Fitting a nanobody to 2-methylisocitrate lyase

How can a binder grip a surface where small nonpolar side chains lie among charged ones and exposed backbone? This site on 2-methylisocitrate lyase, formed mostly by helices and loops, asks a nanobody to cover greasy patches without stranding polar groups. All structures and binding effects here are computed, and none has been checked by experiment.

Target sequence: MNERCAAFRALHHADRPLLLPNAWDHASAAAFVARGHPAVGTTSLGVAASTGLPDGLAATRAENLRLARVLRRLPVLVTVDVEAGCADDPAAVAELAVELAALGVVGINLEDGRADGTLDPPELTAAKVAAVKVVAPELFVNARTDTWWLGVPDPLPEALRRARGYEDAGADGIFVPGAPDVDTVAALVAGIDAPLNVLYRPGGPTLDELRALGVARVSTGSLLFRAALGGALDTLDAVRSGVTPPTRPPSYDEVQRWSDTSRP

Starting nanobody: QVQLQESGGGLVQAGGSLRLSCAASGSTFFINAMGWYRQAPGKEREFVAGITNDGSTNYADSVKGRFTISRDNDTVYLQMNSLKPEDTAVYYCAALRYIPLVGIYIPFYWGQGTQVTVSS

Folding the sequences together gives this model.
């Protein structure tokens, strides 16, 4: 077992959930590393928006590889959001997983939601999971089901059915975004054997509440990217109004040290 | 990114000594420890010795009492005494980061390795 892959797996079995910030560039990942975070995920919205491209409809295969190549220079465990795998063919999804693993990536998020608002047949997503595990067995496959995200009827039984299929196909973790309350998260923890990942939601369950429920991983999705834009806008408003900005940004020297991973 | 350059390997008779050096360059801001690993033919790479930024040291059982790790700024040294034929391996310098939730140091950067051969 690759030491990085082994460490990333172990983070899902600690006595508290892995808090996983999602990065969109080298600077954001470096900032999270500077705060002590051992791992980062990517966010497709942040990556797409940073280049002026639409999320969810763009071919993101090349961008996933480019960002992985950039982040490998940082001493951080990296998992990549590959959406539905950037292809319908499980063999093509497995090829992408091999390329990411070769860049030092330790995990992927692979989802059953489509851009048209429908869910893939669970058999197709399970086949993608299985194909990845055959060619990249050390890569942590976090299989995401979008039953709440896409508003299917009676989403809890369907999420549990899909999660079981993905576990049987070899998924290392299960990710269910959009669960509405603590009771639903508790039911997911009880019904899913693999480590459960949920998405942090402002106004939803706290990290302490999710810990008490047995959640293994809490990711932020696009939240931190959107918060960064909000902070820039708040600072811009403060400048216009002649007042002190509400938060103190990292200093120029701090950011410069994060950006220069090679020193004379 | 951190570049690591080892030196000091070579051929030595059993019972002899060698001193390995590893010079680190680049951005070490995120690094918490430096270490030495080794890989003998047909075996997995194994930990040999580590030293944290604050000077704490740790050794594999197989080398305790014979090997000493030390550090001077961005250079780490491995003094190897009482060498045995089973110490024959490629020795790698590593730069490590501490992963709190797991409680371990993980190597993120590696040198190219230096051969140590101990003849009987």
């Amino acid at each position: 077992m690759n030491e990085r892959c082994a460490a990333f797996r172990a983070l899902h079995h600690a006595d508290r959930p892995l808090l996983l910030p999602n990065a969109w560039d080298h600077a954001s990942a470096a900032a999270f590393v500077a705060r002590g975070h051992p791992a980062v995920g990517t966010t497709s919205l942040g990556v797409a928006a940073s280049t002026g491209l639409p999320d969810g409809l763009a071919a993101t295969r090349a961008e996933n590889l480019r960002l992985a190549r950039v982040l490998r220079r940082l001493p951080v465990l990296v998992t990549v959001d590959v959406e539905a795998g950037c292809a319908d063919d499980p063999a093509a999804v497995a090829e992408l997983a091999v390329e990411l693993a070769a860049l030092g990536v330790v995990g992927i998020n692979l989802e059953d939601g489509r851009a048209d608002g429908t869910l893939d047949p669970p058999e197709l997503t399970a086949a993608k999971v299985a194909a990845v595990k055959v060619v990249a067995p050390e890569l942590f496959v976090n299989a995401r089901t979008d039953t709440w995200w896409l508003g299917v009827p009676d989403p809890l039984p369907e999420a549990l059915r899909r999660a079981r299929g993905y576990e049987d196909a070899g998924a290392d973790g299960i990710f269910v975004p959009g669960a509405p309350d603590v009771d639903t998260v508790a039911a997911l923890v009880a019904g899913i054997d693999a480590p459960l990942n949920v998405l942090y939601r402002p106004g939803g369950p706290t990290l302490d509440e999710l810990r008490a429920l047995g959640v293994a991983r809490v990711s932020t999705g696009s939240l931190l990217f959107r918060a960064a834009l909000g902070g820039a806008l708040d600072t811009l408003d403060a400048v216009r109004s002649g007042v002190t900005p509400p938060t103190r940004p990292p200093s120029y020297d701090e950011v410069q040290r994060w950006s220069d991973t090679s020193r004379p | 990114q951190v570049q690591l350059q080892e030196s000091g390997g070579g051929l030595v008779q059993a019972g002899g000594s060698l001193r390995l050096s590893c010079a680190a360059s680049g951005s070490t801001f995120f690094i918490n420890a430096m270490g030495w690993y080794r890989q003998a033919p047909g075996k997995e790479r194994e930990f040999v010795a580590g030293i944290t930024n604050d000077g704490s040291t740790n050794y594999a059982d197989s080398v305790k009492g014979r090997f000493t790790i030390s550090r001077d700024n961005d250079t780490v040294y491995l003094q190897m005494n009482s060498l045995k034929p089973e110490d024959t391996a490629v020795y790698y310098c590593a730069a490590l980061r501490y992963i709190p939730l797991v409680g371990i140091y993980i190597p993120f950067y590696w040198g190219q390795g230096t051969q140590v051969t101990v003849s009987s």

Numbering runs sequentially along each chain, without an antibody scheme. Each round makes substitutions in the parent, the best nanobody so far, and is judged against it.

1. What happens when Arg97 goes to Asn and Phe108 to Leu, both in CDR3? Predicted affinity is far lower, with no reliable placement on the target. In the parent, Arg97 hydrogen-bonds to the target's backbone at Gly36, His37 and Pro75, while Phe108 lies against target Arg4, Pro75, Val76 and Leu77. Either loss could be responsible.

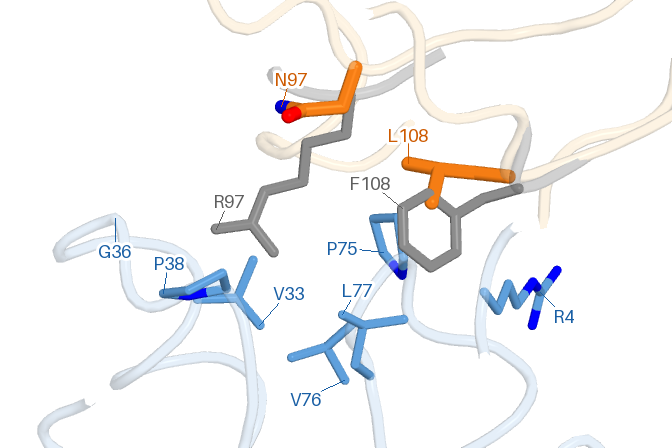
Arg97 to Asn and Phe108 to Leu on the parent's pose near target Arg4, Gly36 and Pro75, with old side chains gray, new ones orange and target residues blue. Each close-up shows one of several predicted models, with close polar atoms joined by dashes; the description keeps to bonds found in a majority of the models.

2. How about Phe29 to Leu in CDR1, with Tyr109 to Gly in CDR3? This variant is predicted to bind far more weakly, and its pose is uncertain. Phe29 had touched target Trp258. Tyr109 had covered target Pro75 and hydrogen-bonded to the backbone of Arg73, work that glycine has no side chain to do.

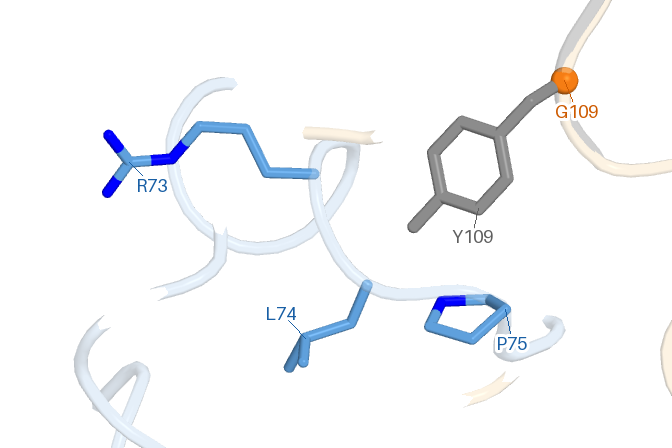
Tyr109 to Gly on the parent's pose, near target Arg73 and Pro75.

3. What follows from Ile31 to Val in CDR1, alongside Phe108 to Leu? Predicted affinity is much lower, without a dependable pose. Ile31 only grazed target Pro75, so suspicion falls on losing the Phe108 ring, as in round 1, although neither round isolates it.

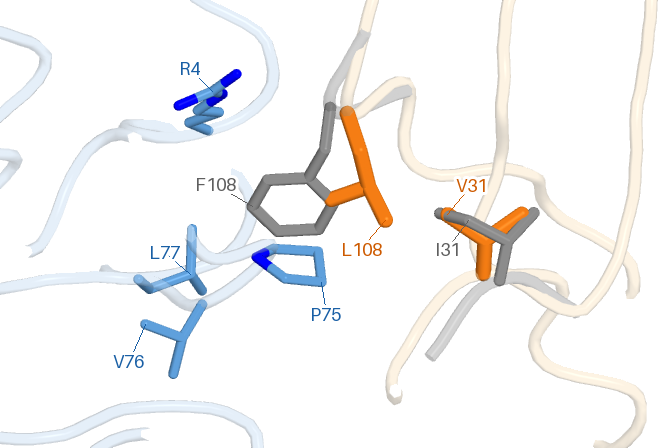
Ile31 to Val and Phe108 to Leu on the parent's pose, near target Arg4 and Pro75.

4. What do Phe30 to Leu in CDR1 and Ile106 to Leu in CDR3 bring? Predicted affinity is higher, and both enter the parent. Leu30 keeps target Val33 and Pro75 but gives up Ala34, Leu74 and Trp258. Leu106 extends from target Ala7 to Glu3, Arg4 and Leu77. Its different branching may suit that surface, though the credit cannot be divided.

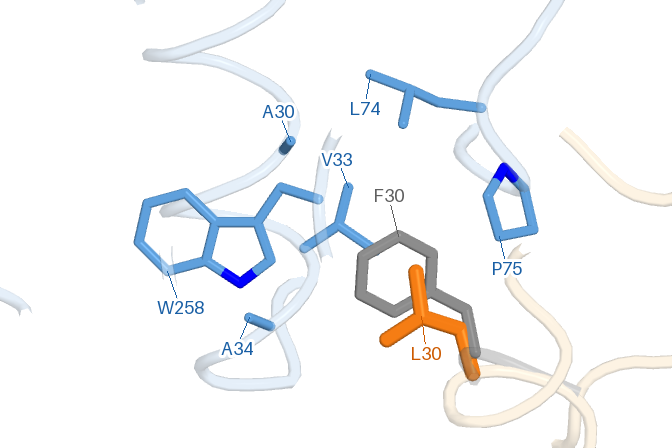
Phe30 to Leu, near target Val33, Ala34, Pro75 and Trp258.

5. What does Phe108 to Thr do alone? The nanobody is predicted to bind much more weakly and has no convincing pose. Small, polar threonine probably cannot replace a broad ring against target Arg4 and the stretch from Pro75 to Leu77.

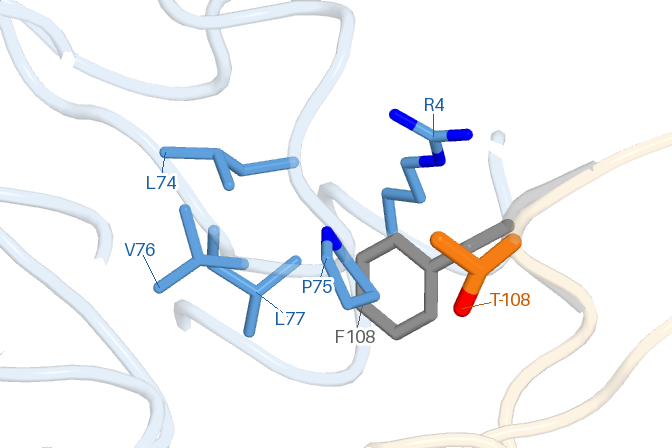
Phe108 to Thr on the parent's pose, near target Arg4, Pro75, Val76 and Leu77.

6. How does Arg97 to Lys fare with Ile104 to Glu, also in CDR3? Predicted affinity is far lower, and the pose is unresolved. Lysine keeps the charge but lacks the forked tip with which arginine can bridge backbone carbonyls. Glutamate puts a charge where Ile104 brushed nonpolar target Ala7. Either might be costly.

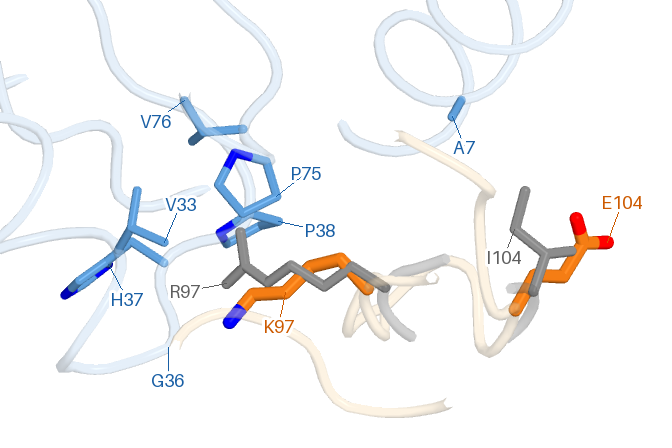
Arg97 to Lys and Ile104 to Glu, near target Ala7, Gly36 and Pro75.

7. Where does Leu101 to Glu, in CDR3, lead? The variant is predicted to bind more tightly and becomes the parent. Leu101 touched target Leu11, Ala14 and Arg16, whereas Glu101 touches Leu11 and Pro38. The binder's Phe29 also shifts from target Arg257 toward Val33 and Ala34. No salt bridge appears, and these contacts do not clearly explain the gain.

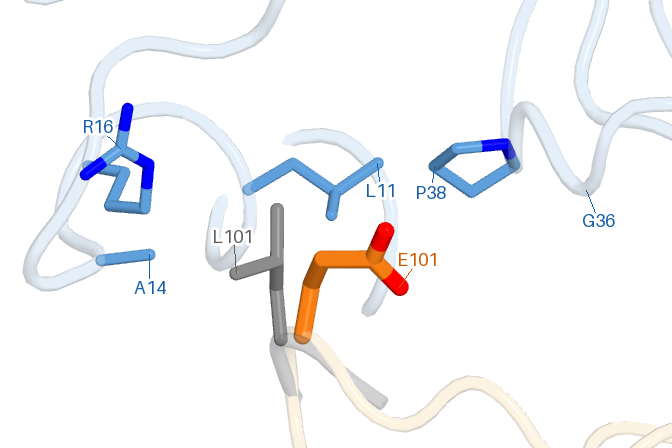
Leu101 to Glu, near target Leu11, Ala14, Arg16 and Pro38.

8. What if Arg97 and Phe108 both go to Tyr? Predicted affinity is about the same, so the parent stays. Tyr97 retains only the Gly36 backbone bond and rests on target Pro38. Tyr108 preserves packing on target Arg4, Pro75 and Val76, and trades the Arg4 hydrogen bond for one to the Leu77 backbone. Keeping a ring at 108 may be why the pair is tolerated.

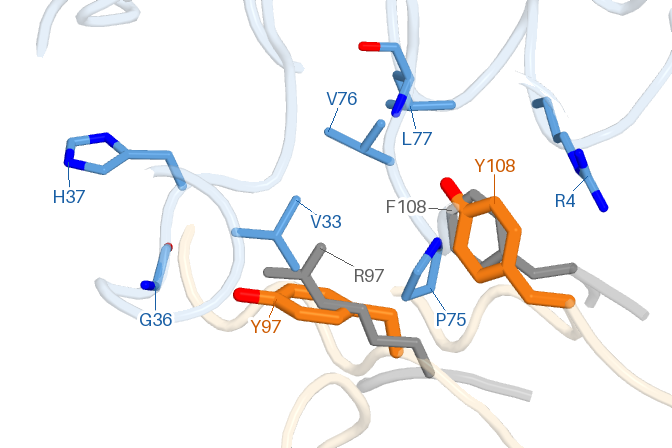
Arg97 to Tyr and Phe108 to Tyr, near target Arg4, Gly36, Pro75 and Leu77.

9. What about Phe29 to Leu by itself? Predicted affinity hardly changes, and the substitution is dropped. Leucine keeps target Val33 and loses Ala34. This points to Tyr109 to Gly as the likelier trouble in round 2, though the parent has since changed.

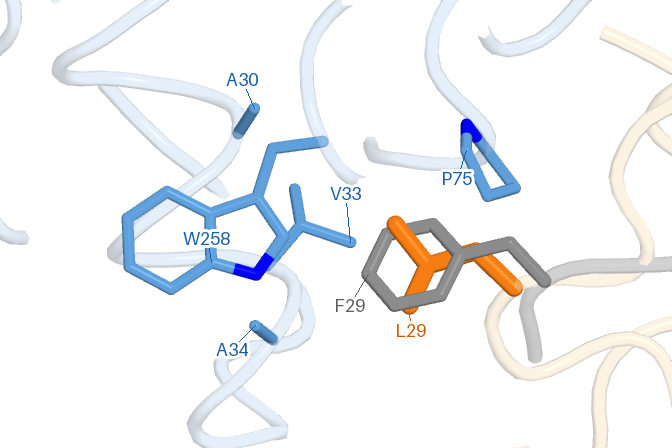
Phe29 to Leu, near target Val33 and Ala34.

10. What comes of Asn58 to Asp in CDR2, with Arg97 to Gln? Predicted affinity is higher, and both carry forward. Neither residue at 58 holds a lasting target contact. Neutral Gln97 loses the Gly36 and His37 bonds but still packs on target Pro75 and bonds to its backbone. The binder's Leu30, Ile31 and Ile104 gain target Ala34, Pro75 and Ala7 respectively, while Phe29 leaves Val33 and Ala34, and Glu101 leaves Pro38. This resettling may help, but neither substitution is tested alone.

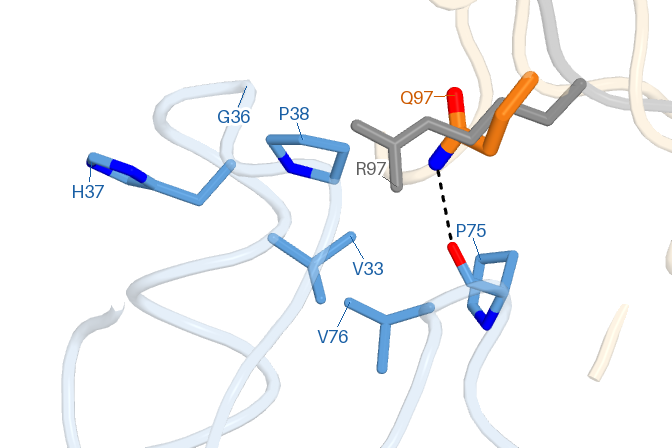
Arg97 to Gln, near target Gly36, His37 and Pro75.

11. What is the effect of Leu106 to Trp? It is predicted to bind more weakly, so leucine stays. Tryptophan leaves target Ala7 and reaches Pro75 and Val76. The binder's Phe108 moves from target Arg4 and Val76 toward Arg73 and Leu74, and Pro107 loses its backbone bond to Arg4. The bulky indole seems to crowd its neighbors.

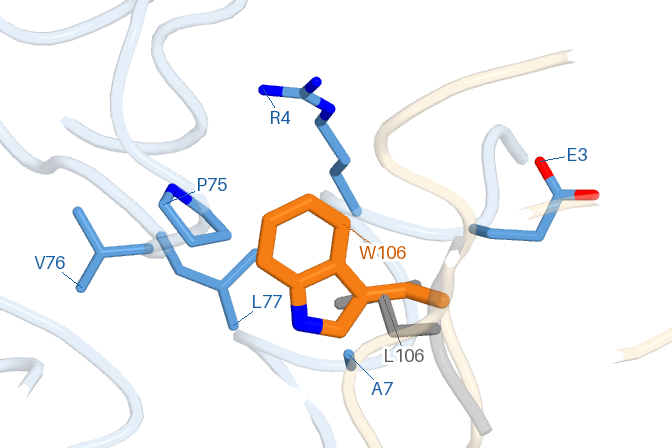
Leu106 to Trp, near target Arg4, Ala7, Pro75 and Val76.

12. How do Ile104 to Val and Phe108 to Met compare? Predicted affinity is lower, and neither is kept. Valine scarcely reaches target Ala7. Met108 bonds through its backbone to target Arg4, but packs only against Pro75, losing the ring's packing on Arg4 and Val76. Thinner nonpolar coverage is a plausible cause.

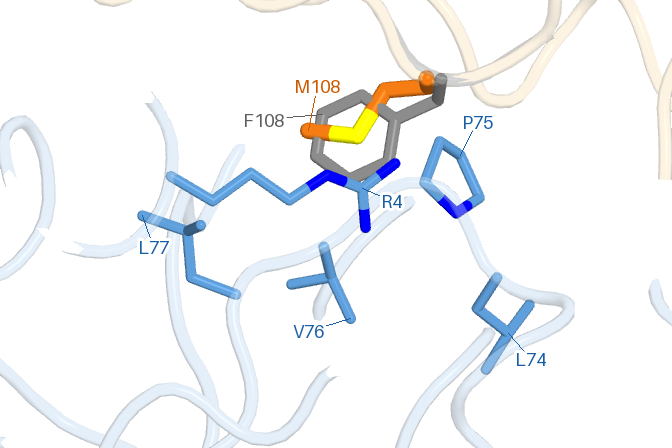
Phe108 to Met, near target Arg4, Pro75 and Val76.

13. What results from Ile99 to Phe and Val102 to Thr, both in CDR3? The pair is predicted to bind more weakly and is set aside. Phe99 keeps target Pro38 and adds Ala7 and Leu77, yet the binder's Pro107 loses its Arg4 bond. Thr102 still meets target Ala10 and Leu11, bringing a hydroxyl to a nonpolar patch. Crowding or that mismatch could outweigh the added contact.

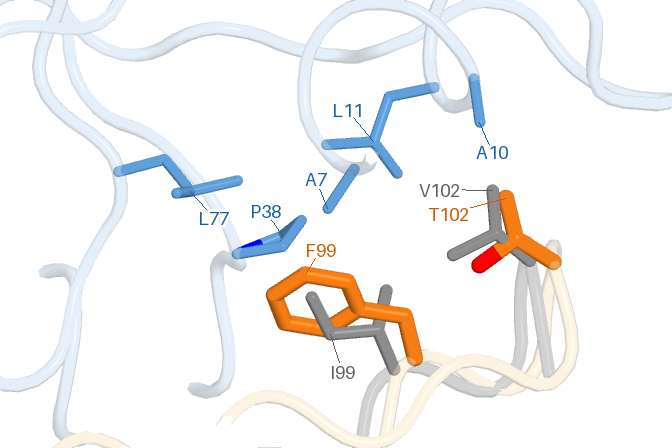
Ile99 to Phe and Val102 to Thr, near target Ala10, Leu11, Pro38 and Leu77.

14. What happens with Leu30 to Ile and, in CDR3, Pro107 to Glu? Predicted affinity is far lower, with no trustworthy pose. Leu30 had covered target Val33, Ala34 and Pro75, while Pro107 touched Glu3 and bonded to Arg4. Glutamate could loosen the loop and repel Glu3, but isoleucine's branching may also contribute.

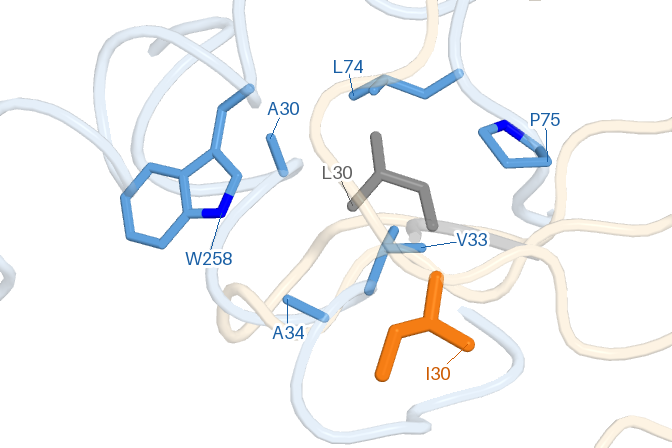
Leu30 to Ile on the parent's pose, near target Val33, Ala34 and Pro75.

15. What does Phe29 to His change? Predicted affinity stays roughly level, and the parent stands. Histidine keeps the packing on target Arg257 and Trp258 and adds a bond to the Arg257 backbone, while the binder's Gln3 bonds to target Ser262. These bonds may merely replace ones to water.

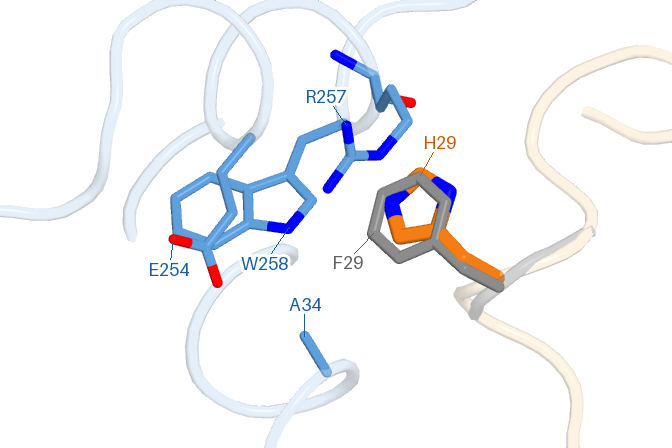
Phe29 to His, near target Arg257 and Trp258.

The best design is the one from round 10, carrying Leu30, Asp58, Gln97, Glu101 and Leu106. It has a confidently modeled interface and is predicted to bind far more tightly than the starting nanobody.

Final nanobody: QVQLQESGGGLVQAGGSLRLSCAASGSTFLINAMGWYRQAPGKEREFVAGITNDGSTDYADSVKGRFTISRDNDTVYLQMNSLKPEDTAVYYCAALQYIPEVGIYLPFYWGQGTQVTVSS

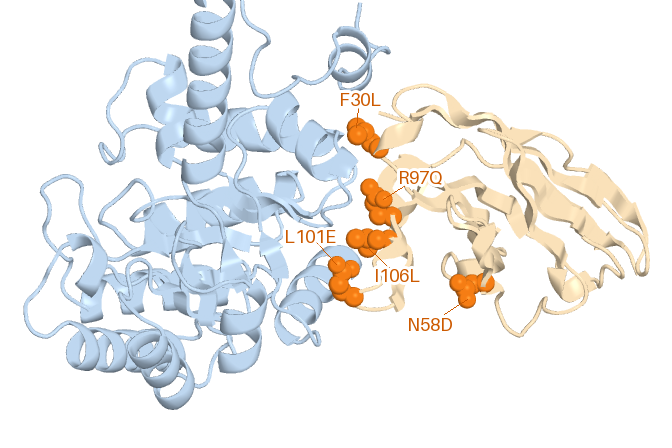
The final complex, with the target pale blue, the binder pale orange and side chains that differ from the start as orange spheres.

What does this target want? The predictions favor surrounding its Pro75 with the binder's Leu30, Ile31, Gln97, Phe108 and Tyr109. Position 108 appears to need an aromatic ring, while Gln97 and Tyr109 supply hydrogen bonds to target backbone, with no positive charge required at 97. Along the target's first helix, the favored arrangement is moderately sized nonpolar side chains at binder positions 102, 104 and 106, with Pro107 bonding to target Arg4. Ile99 covers target Pro38, position 101 prefers glutamate to leucine for unclear reasons, and position 29 tolerates leucine or histidine.

The predictions argue against threonine at 108 and tryptophan at 106. Less certainly, since these came in pairs, they disfavor leucine or methionine at 108, glycine at 109, extra bulk at 99, and polar or charged replacements at 102, 104 and 107.